The target is the HIRAN domain-containing protein of Amphimedon queenslandica, possibly just one domain of it: MATSASSSTMSEFSVQSYIRGYHAYMHMWEPFVGEQIQLKKEPDNPHDRFSVAVEKNGLIVGHIPYNLAPTVSAFLSRPRNSGVAEVTGSKVNRGAGYGLEIPCTYKFYGPKPYIDKLKTIFSNLNCDGVL

The binder is a nanobody, which starts as: QVQLVESGGGLVQPGGSLRLSCAASGFIISNSLMGWYRQAPGKQRELVARFKDDLLIDYADSVKGRFTISGDNAKNTVYLQMNSLKPEDTAVYYCNAVVLSRDEYVRNKEYWGQGTQVTVSS

Backbone model:
Amino acid sequence: MATSASSSTMSEFSVQSYIRGYHAYMHMWEPFVGEQIQLKKEPDNPHDRFSVAVEKNGLIVGHIPYNLAPTVSAFLSRPRNSGVAEVTGSKVNRGAGYGLEIPCTYKFYGPKPYIDKLKTIFSNLNCDGVL
Amino acid sequence: QVQLVESGGGLVQPGGSLRLSCAASGFIISNSLMGWYRQAPGKQRELVARFKDDLLIDYADSVKGRFTISGDNAKNTVYLQMNSLKPEDTAVYYCNAVVLSRDEYVRNKEYWGQGTQVTVSS
């Protein structure tokens, strides 16, 4: 059983999800499968200080879903932790009335103890079919 | 309804200790990102400590090694142990809760307590 004594070891964790709000940004980019896009915290966002944007070339092009955002924001606040979104399909409208989204895998990197904790938190979030 | 009730503030001499409590009702703290913030007169509210279970713990640099955040899930209560208090720690301390949504389309809900005054002076 791994302990914090091996915390210098970097690990990774991925979750399948969506980039929200693509319809507002479709004039700025056309995603392709395999494209990796940076995650950027928005602590100064007046509507949601835990918002995490998906950022391409300095421009916001979407957002992480609300149920993931506070955990990802906290994870990304650690100096050695990082993450990206990797596009896995074409834009879709899933019929929830929230417009177009981009299917993706969110990929997270960091010391193993933080990644193991992230896995635990996300396992509790997946009961509603975010996969 | 959701409530956050802070207690444990007061007047203390430099070098002293206080333990703040934040009793939560209307939600379960283990499903939440819990925190303590403080605001001194004329200053912006600042993060002191933030806690999600024992997984995500942040401290402001000014309090590291002196303050400890912890939780008691059975009592649904979050604590801030404040040791080696300094005059610059004087502020109103606010409990904060971000109740995490399980829905990708529904915003998380944020709640604040009324605050408890901590005064460190000789």
């Amino acid at each position: 059983m791994a302990t914090s004594a091996s915390s210098s070891t970097m690990s990774e964790f991925s979750v399948q999800s969506y980039i929200r709000g693509y319809h507002a940004y479709m004039h700025m980019w056309e995603p392709f499968v395999g494209e990796q896009i940076q995650l950027k915290k928005e602590p100064d966002n007046p509507h949601d200080r835990f918002s995490v944007a998906v950022e391409k070339n300095g421009l916001i092009v979407g957002h992480i879903p609300y149920n993931l955002a506070p955990t990802v924001s906290a994870f990304l606040s650690r100096p050695r932790n990082s993450g990206v979104a990797e596009v896995t399909g074409s834009k879709v409208n899933r019929g929830a009335g929230y417009g177009l989204e981009i299917p993706c895998t969110y990929k997270f990197y960091g010391p193993k103890p933080y990644i193991d904790k992230l896995k635990t938190i996300f396992s509790n979030l997946n009961c509603d079919g975010v996969l | 309804q959701v409530q956050l009730v802070e207690s444990g503030g007061g007047l203390v001499q430099p070098g002293g200790s206080l333990r703040l409590s934040c009793a939560a009702s209307g939600f379960i703290i283990s499903n939440s990102l819990m925190g303590w913030y403080r605001q001194a007169p004329g200053k912006q509210r600042e993060l002191v400590a933030r806690f999600k279970d024992d997984l995500l713990i942040d401290y402001a640099d000014s309090v590291k090694g002196r303050f400890t955040i912890s939780g008691d899930n059975a009592k649904n209560t979050v604590y801030l142990q404040m040791n080696s208090l300094k005059p610059e720690d004087t502020a109103v301390y606010y409990c904060n809760a971000v109740v995490l949504s399980r829905d990708e389309y529904v915003r998380n809900k944020e709640y604040w307590g009324q605050g408890t005054q901590v005064t460190v002076s000789s």

Residues are numbered sequentially along each chain, without an antibody numbering scheme. Nothing here has been tested at the bench: all structures and effects on binding are a model's predictions.

The site includes a helical face of the target, with P70, T71, A74, K117 and I121, and loops carrying R49, F50 and R94. The binder's CDR2 lies against the helices, while its CDR3 stretches from target R49 past Y66 to R94. Each trial alters the parent sequence, meaning the best design so far.

## Trial 1: S101H and R102F

What happens when two rings enter the binder's CDR3 through S101H and R102F? Both old residues graze target N67; the serine also brushes L125, and the arginine N124 and D128.

Predicted affinity decreases, and neither replacement is kept. F102 gains a backbone hydrogen bond to target N67 and rests against N126, while H101 hardly engages. Elsewhere, packing on target I121 and P70 is lost, so the rings may shift the binder's seating, though their effects cannot be separated.

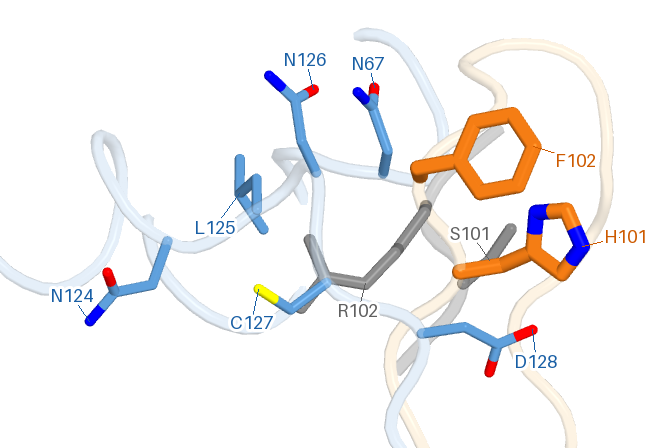
S101H and R102F near target N67 and N124 to D128, with old side chains gray, new ones orange and target residues blue. Throughout, dashed lines are the polar contacts of just the one model drawn; only those that persist from model to model count as bonds in the text.

## Trial 2: E110K

Binder E110, in CDR3, forms a salt bridge with target R49. What does reversing its charge with E110K do?

The variant is expected to be a weaker binder, so E110 stays. K110 finds no lasting partner, and new contacts with target T71, R78 and L125 apparently do not compensate. The likely cost is the salt bridge, which a lysine cannot make with arginine.

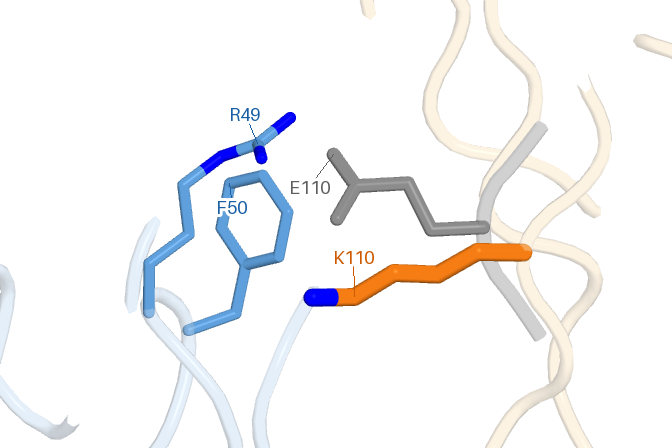
E110K beside target R49 and F50.

## Trial 3: L55A and E110D

Can the binder shorten two side chains at once, with L55A and E110D? L55, in CDR2, lies against target K117 and I121, and E110 pairs with target R49.

Predicted affinity decreases sharply, and the pair is dropped. No reliable bound arrangement emerges, so there are no new contacts to read. Alanine may leave a gap against the helix, aspartate may fall short of R49, or both.

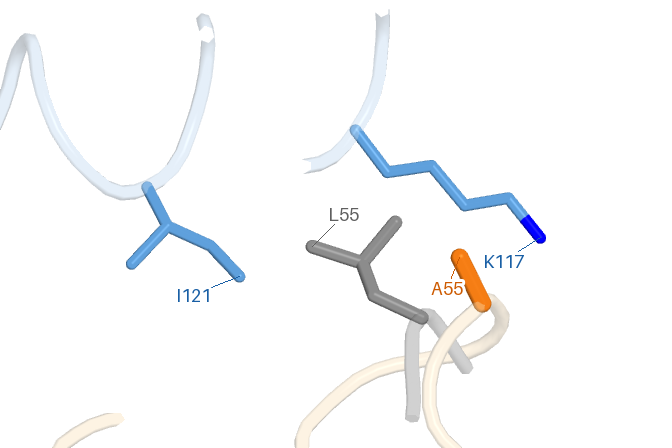
L55A laid onto the parent's pose, with target K117 and I121.

## Trial 4: N96Y

At the base of CDR3, binder N96 hydrogen-bonds to target R49. How does the much larger side chain of N96Y fare?

Predicted affinity is about the same, and the parent sequence stands. Y96 packs against target F50, but R49 loses its hydrogen bonds from both this position and binder Y37. Aromatic packing seems to be traded roughly evenly for polar contacts.

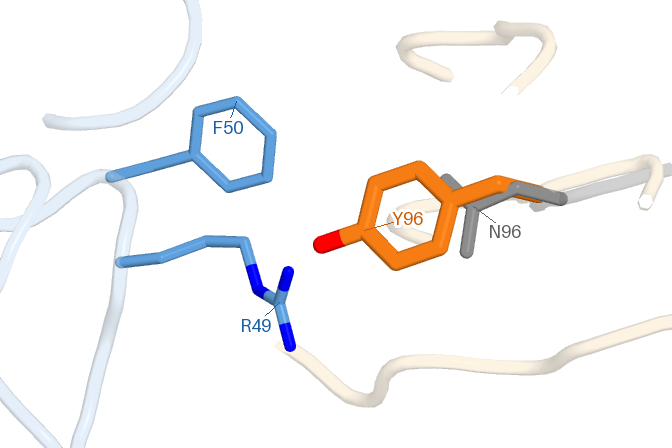
N96Y with target R49 and F50.

## Trial 5: L56R and E110Q

Suppose L56R adds a positive charge to CDR2 while E110Q removes a negative one from CDR3. What follows, given that L56 sits on target A74 and E110 pairs with target R49?

This is expected to be a much weaker binder, and it is discarded. The model cannot place it with confidence. Arginine may be unwelcome on a nonpolar patch near target R78, and glutamine cannot form a salt bridge, but either could be responsible.

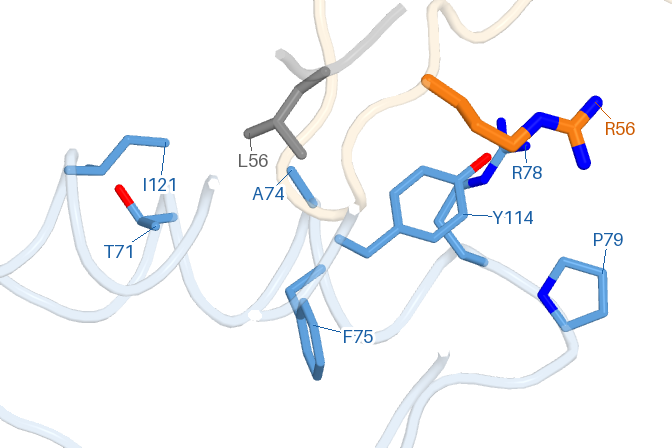
L56R laid onto the parent's pose, among target residues including A74, F75 and R78.

## Trial 6: L100E

Binder L100, in CDR3, rests on target P70. What is the effect of putting an acid there with L100E?

There is little change in predicted affinity, and the leucine remains. E100 still lies on P70, presumably using the carbon stem of its side chain. In this parent, the contact does not seem to require a fully hydrophobic residue.

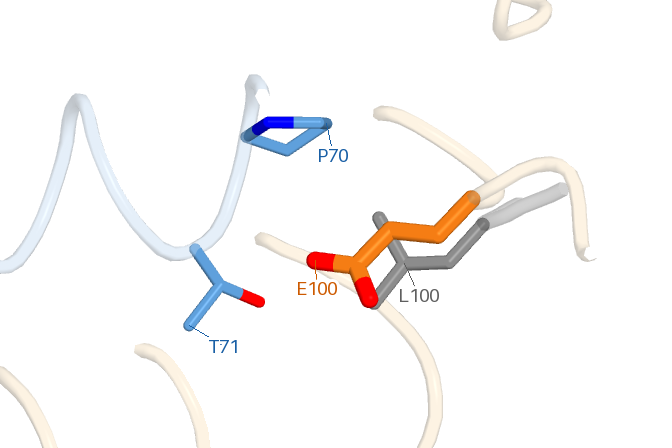
L100E beside target P70 and T71.

## Trial 7: Y105E

In CDR3, binder Y105 hydrogen-bonds to target R94 and E101 and packs against A96, Y98 and E101. With an arginine so close, how does Y105E compare?

A weaker binder is expected, so the tyrosine stays. E105 forms salt bridges with target R20 and R94, but it gives up the ring's packing and sits near the like charge of target E101. A neutral aromatic donor probably suits this surface of mixed charge better.

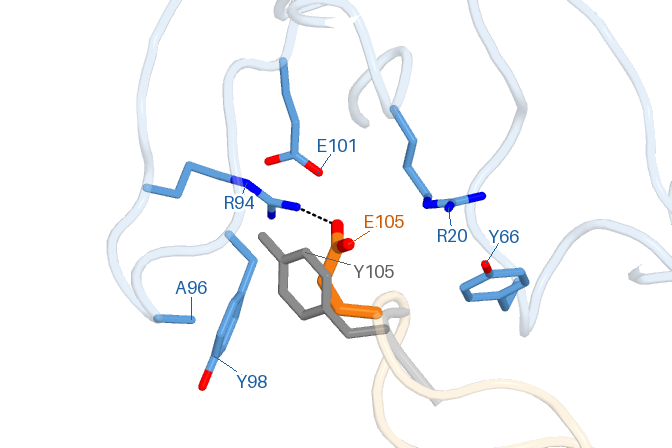
Y105E among target R20, R94, A96, Y98 and E101.

## Trial 8: K52M

Binder K52, in CDR2, has no consistent contact with the target. Does K52M, similar in length but uncharged, make a difference?

Predicted affinity increases, and this variant becomes the parent sequence. M52 settles on target T71 and A74, small residues that plausibly suit a flexible nonpolar chain better than a charged tip. CDR3 also gains contacts: L100 reaches target L125, and the backbones of S101 and E104 bond to target N67 and R20.

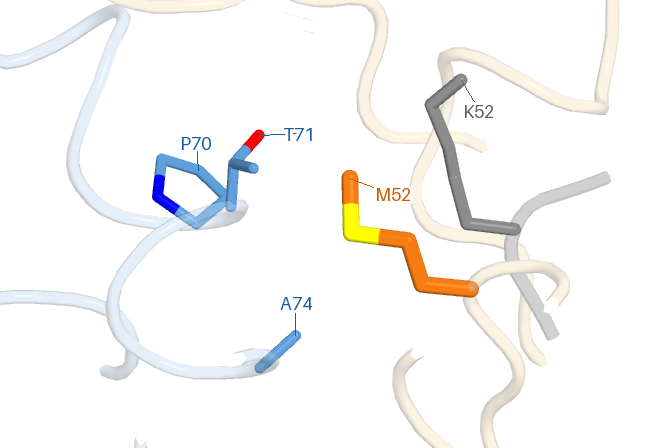
K52M with target P70, T71 and A74.

## Trial 9: I28L

Binder I28, in CDR1, also makes no regular contact. What comes of exchanging it for its isomer through I28L?

Predicted affinity is essentially unchanged, and the replacement is not adopted. L28 likewise stays clear of the target, which probably explains why the difference in shape goes unnoticed.

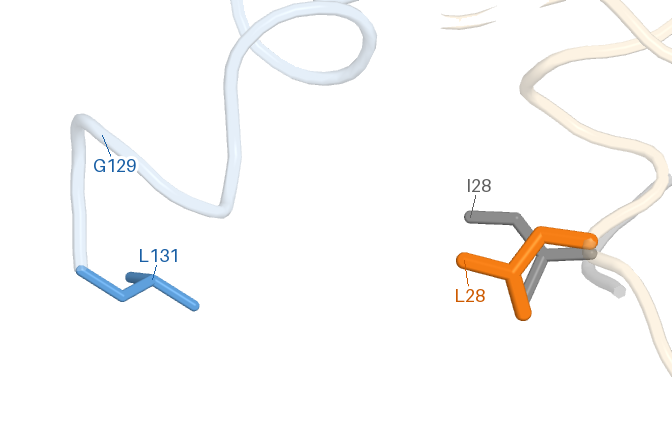
I28L with target G129 and L131.

## Trial 10: R50K and K109E

Binder R50, in CDR2, only skims target F50, and binder K109, in CDR3, has no steady partner. What do R50K and K109E do together?

The variant is expected to be a stronger binder, and both replacements join the parent sequence. Neither new residue holds a contact, and the only addition is binder D54 packing on target K117, so the contacts explain little. A less positive binder might suit a site bearing several basic residues, but neither replacement can be credited alone.

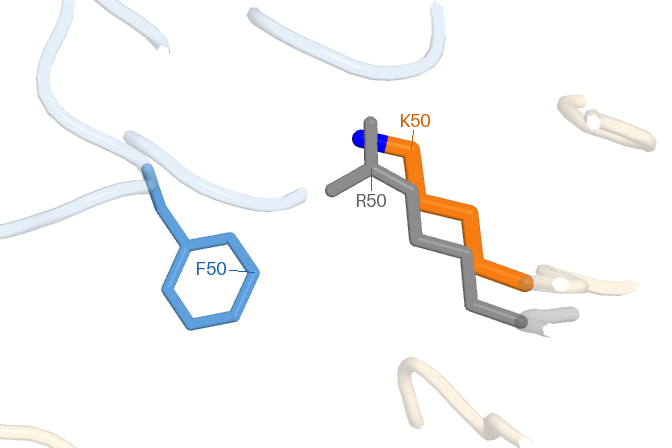
R50K near target F50.

## Trial 11: L100F and R107I

Binder L100 now packs on target P70 and L125. Binder R107 lies along target Y66 and hydrogen-bonds to it and to the backbone of H47. How do L100F and R107I play out in CDR3?

Predicted affinity decreases, leaving the parent sequence in place. F100 adds contact with target I121, and I107 packs on H47, D48 and Y66, but the arginine's hydrogen bonds vanish. So do the backbone bonds from binder S30 to target K117 and from binder S101 to target N67. Added packing may not repay these losses, whichever replacement drives the result.

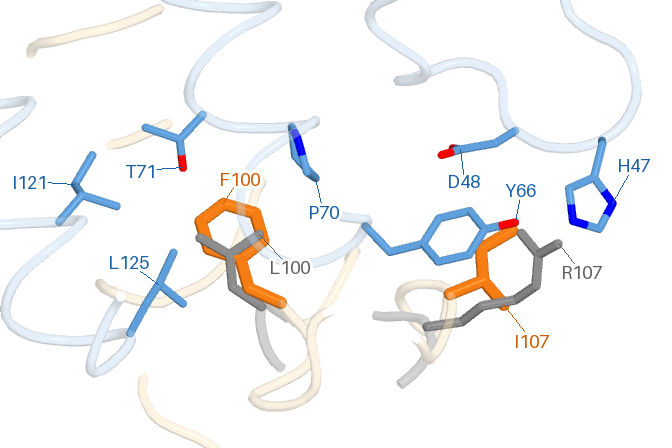
L100F and R107I with target residues including H47, Y66, P70, I121 and L125.

## Trial 12: L100I

What about L100I alone, which moves the branch point of the binder leucine that touches target P70 and L125?

A weaker binder is predicted, and L100 is retained. I100 keeps L125 but exchanges P70 for N67, and the backbone bonds from binder S30 and S101 are again lost. Since glutamate was tolerated in an earlier parent, shape may matter more than hydrophobicity here, with branching beside the backbone disturbing the loop.

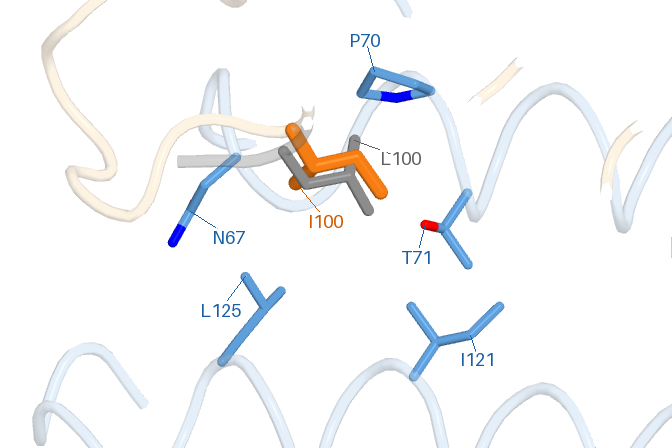
L100I among target N67, P70, T71, I121 and L125.

## Trial 13: E104D

Binder E104, in CDR3, forms a salt bridge with target R94, packs on P65, and bonds through its backbone to Y66 and R20. Does the length of this acid matter, as in E104D?

Predicted affinity holds roughly level, and the parent sequence keeps E104. D104 preserves all those contacts except the one to R20, while binder R102 gains a backbone bond to target N67. Either acid evidently reaches R94.

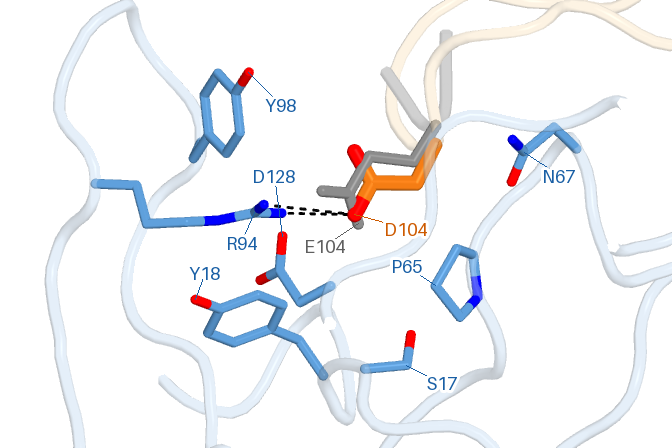
E104D with target residues including P65, N67 and R94.

## Trial 14: D53G and L100I

In CDR2, binder D53 forms a salt bridge with target K117. What happens when D53G accompanies L100I, at the leucine lying on target P70 and L125?

Predicted affinity decreases, and neither is carried forward. G53 makes no stable contact, and binder S30 and D54 also let go of K117, while I100 touches target N67, P70 and L125. Losing the salt bridge may hurt, but L100I is already unfavorable alone, so the glycine's share is uncertain.

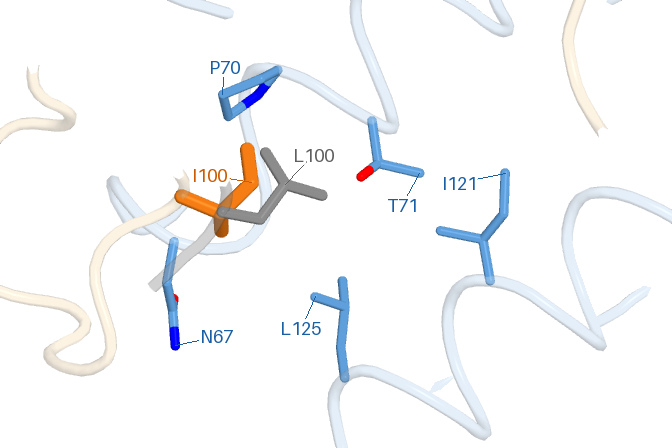
L100I with target N67, P70, T71, I121 and L125.

## Trial 15: L33Y

Binder L33, in CDR1, packs against target F50. How does the interface respond to a larger, aromatic residue through L33Y?

A stronger binder is expected, and Y33 enters the parent sequence. The ring touches both F50 and P70 on the target, probably filling space that leucine leaves open. New backbone hydrogen bonds link binder D54 and L55 to target R78, and binder Y105 to target Y98. A few contacts go, including the bond from binder Y37 to target R49.

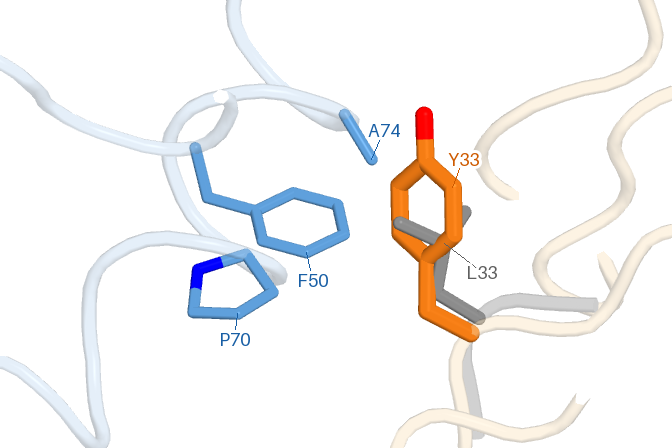
L33Y with target F50, P70 and A74.

## Trial 16: D103P and E110R

In CDR3, binder D103 only brushes target N67, while E110 still pairs with target R49. What is the result of D103P with E110R?

Predicted affinity decreases steeply, and the parent sequence is unchanged. The prediction yields no trustworthy complex. R110 would face another arginine, consistent with the loss seen for E110K, and proline could distort the loop, but their shares are unknown.

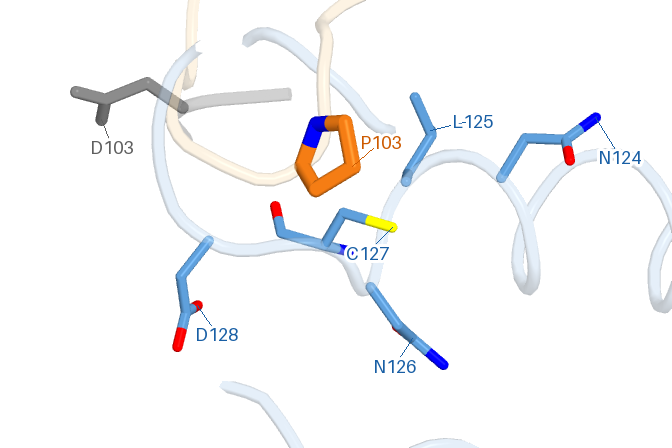
D103P laid onto the parent's pose, near target N124 to D128.

## The resulting design

The best design comes from trial 15 and carries L33Y, R50K, K52M and K109E: QVQLVESGGGLVQPGGSLRLSCAASGFIISNSYMGWYRQAPGKQRELVAKFMDDLLIDYADSVKGRFTISGDNAKNTVYLQMNSLKPEDTAVYYCNAVVLSRDEYVRNEEYWGQGTQVTVSS

Its interface is modelled with confidence, and it is expected to be a much stronger binder than the starting nanobody.

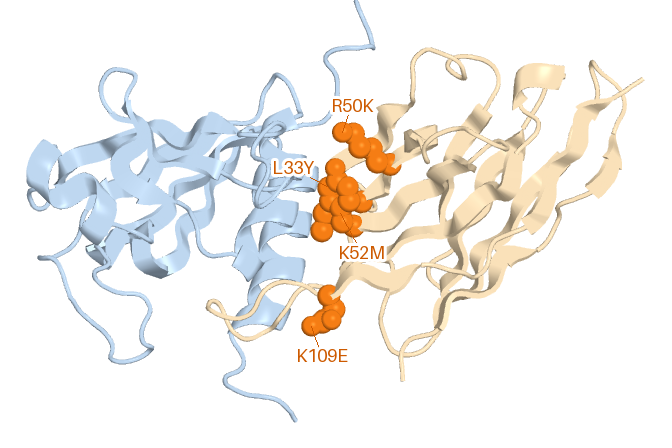
The final complex, with the target pale blue, the binder pale orange and side chains that differ from the start as orange spheres.

## What this target asks of a binder

The predictions favor close, uncharged packing over target F50, P70, T71 and A74, with tyrosine at binder position 33 and methionine at 52. Leucines 55 and 56 cover the helical face, though each was only replaced alongside position 110. Leucine suits position 100, where isoleucine fares worse.

Around that patch, the predicted interface sets acids against the target's basic residues: binder E110 with R49, glutamate or aspartate at 104 with R94, and D53 with K117. Binder Y105 supplies a ring and hydrogen bonds near target R94, while binder R107 engages target H47 and Y66. K50 and E109 are favored as a pair, for unclear reasons.

The predictions argue against a positive charge at 110, where every replacement tried belongs to a poorer variant, and against an acid in place of Y105. They also give no support to adding bulk to CDR3 at the expense of its hydrogen bonds.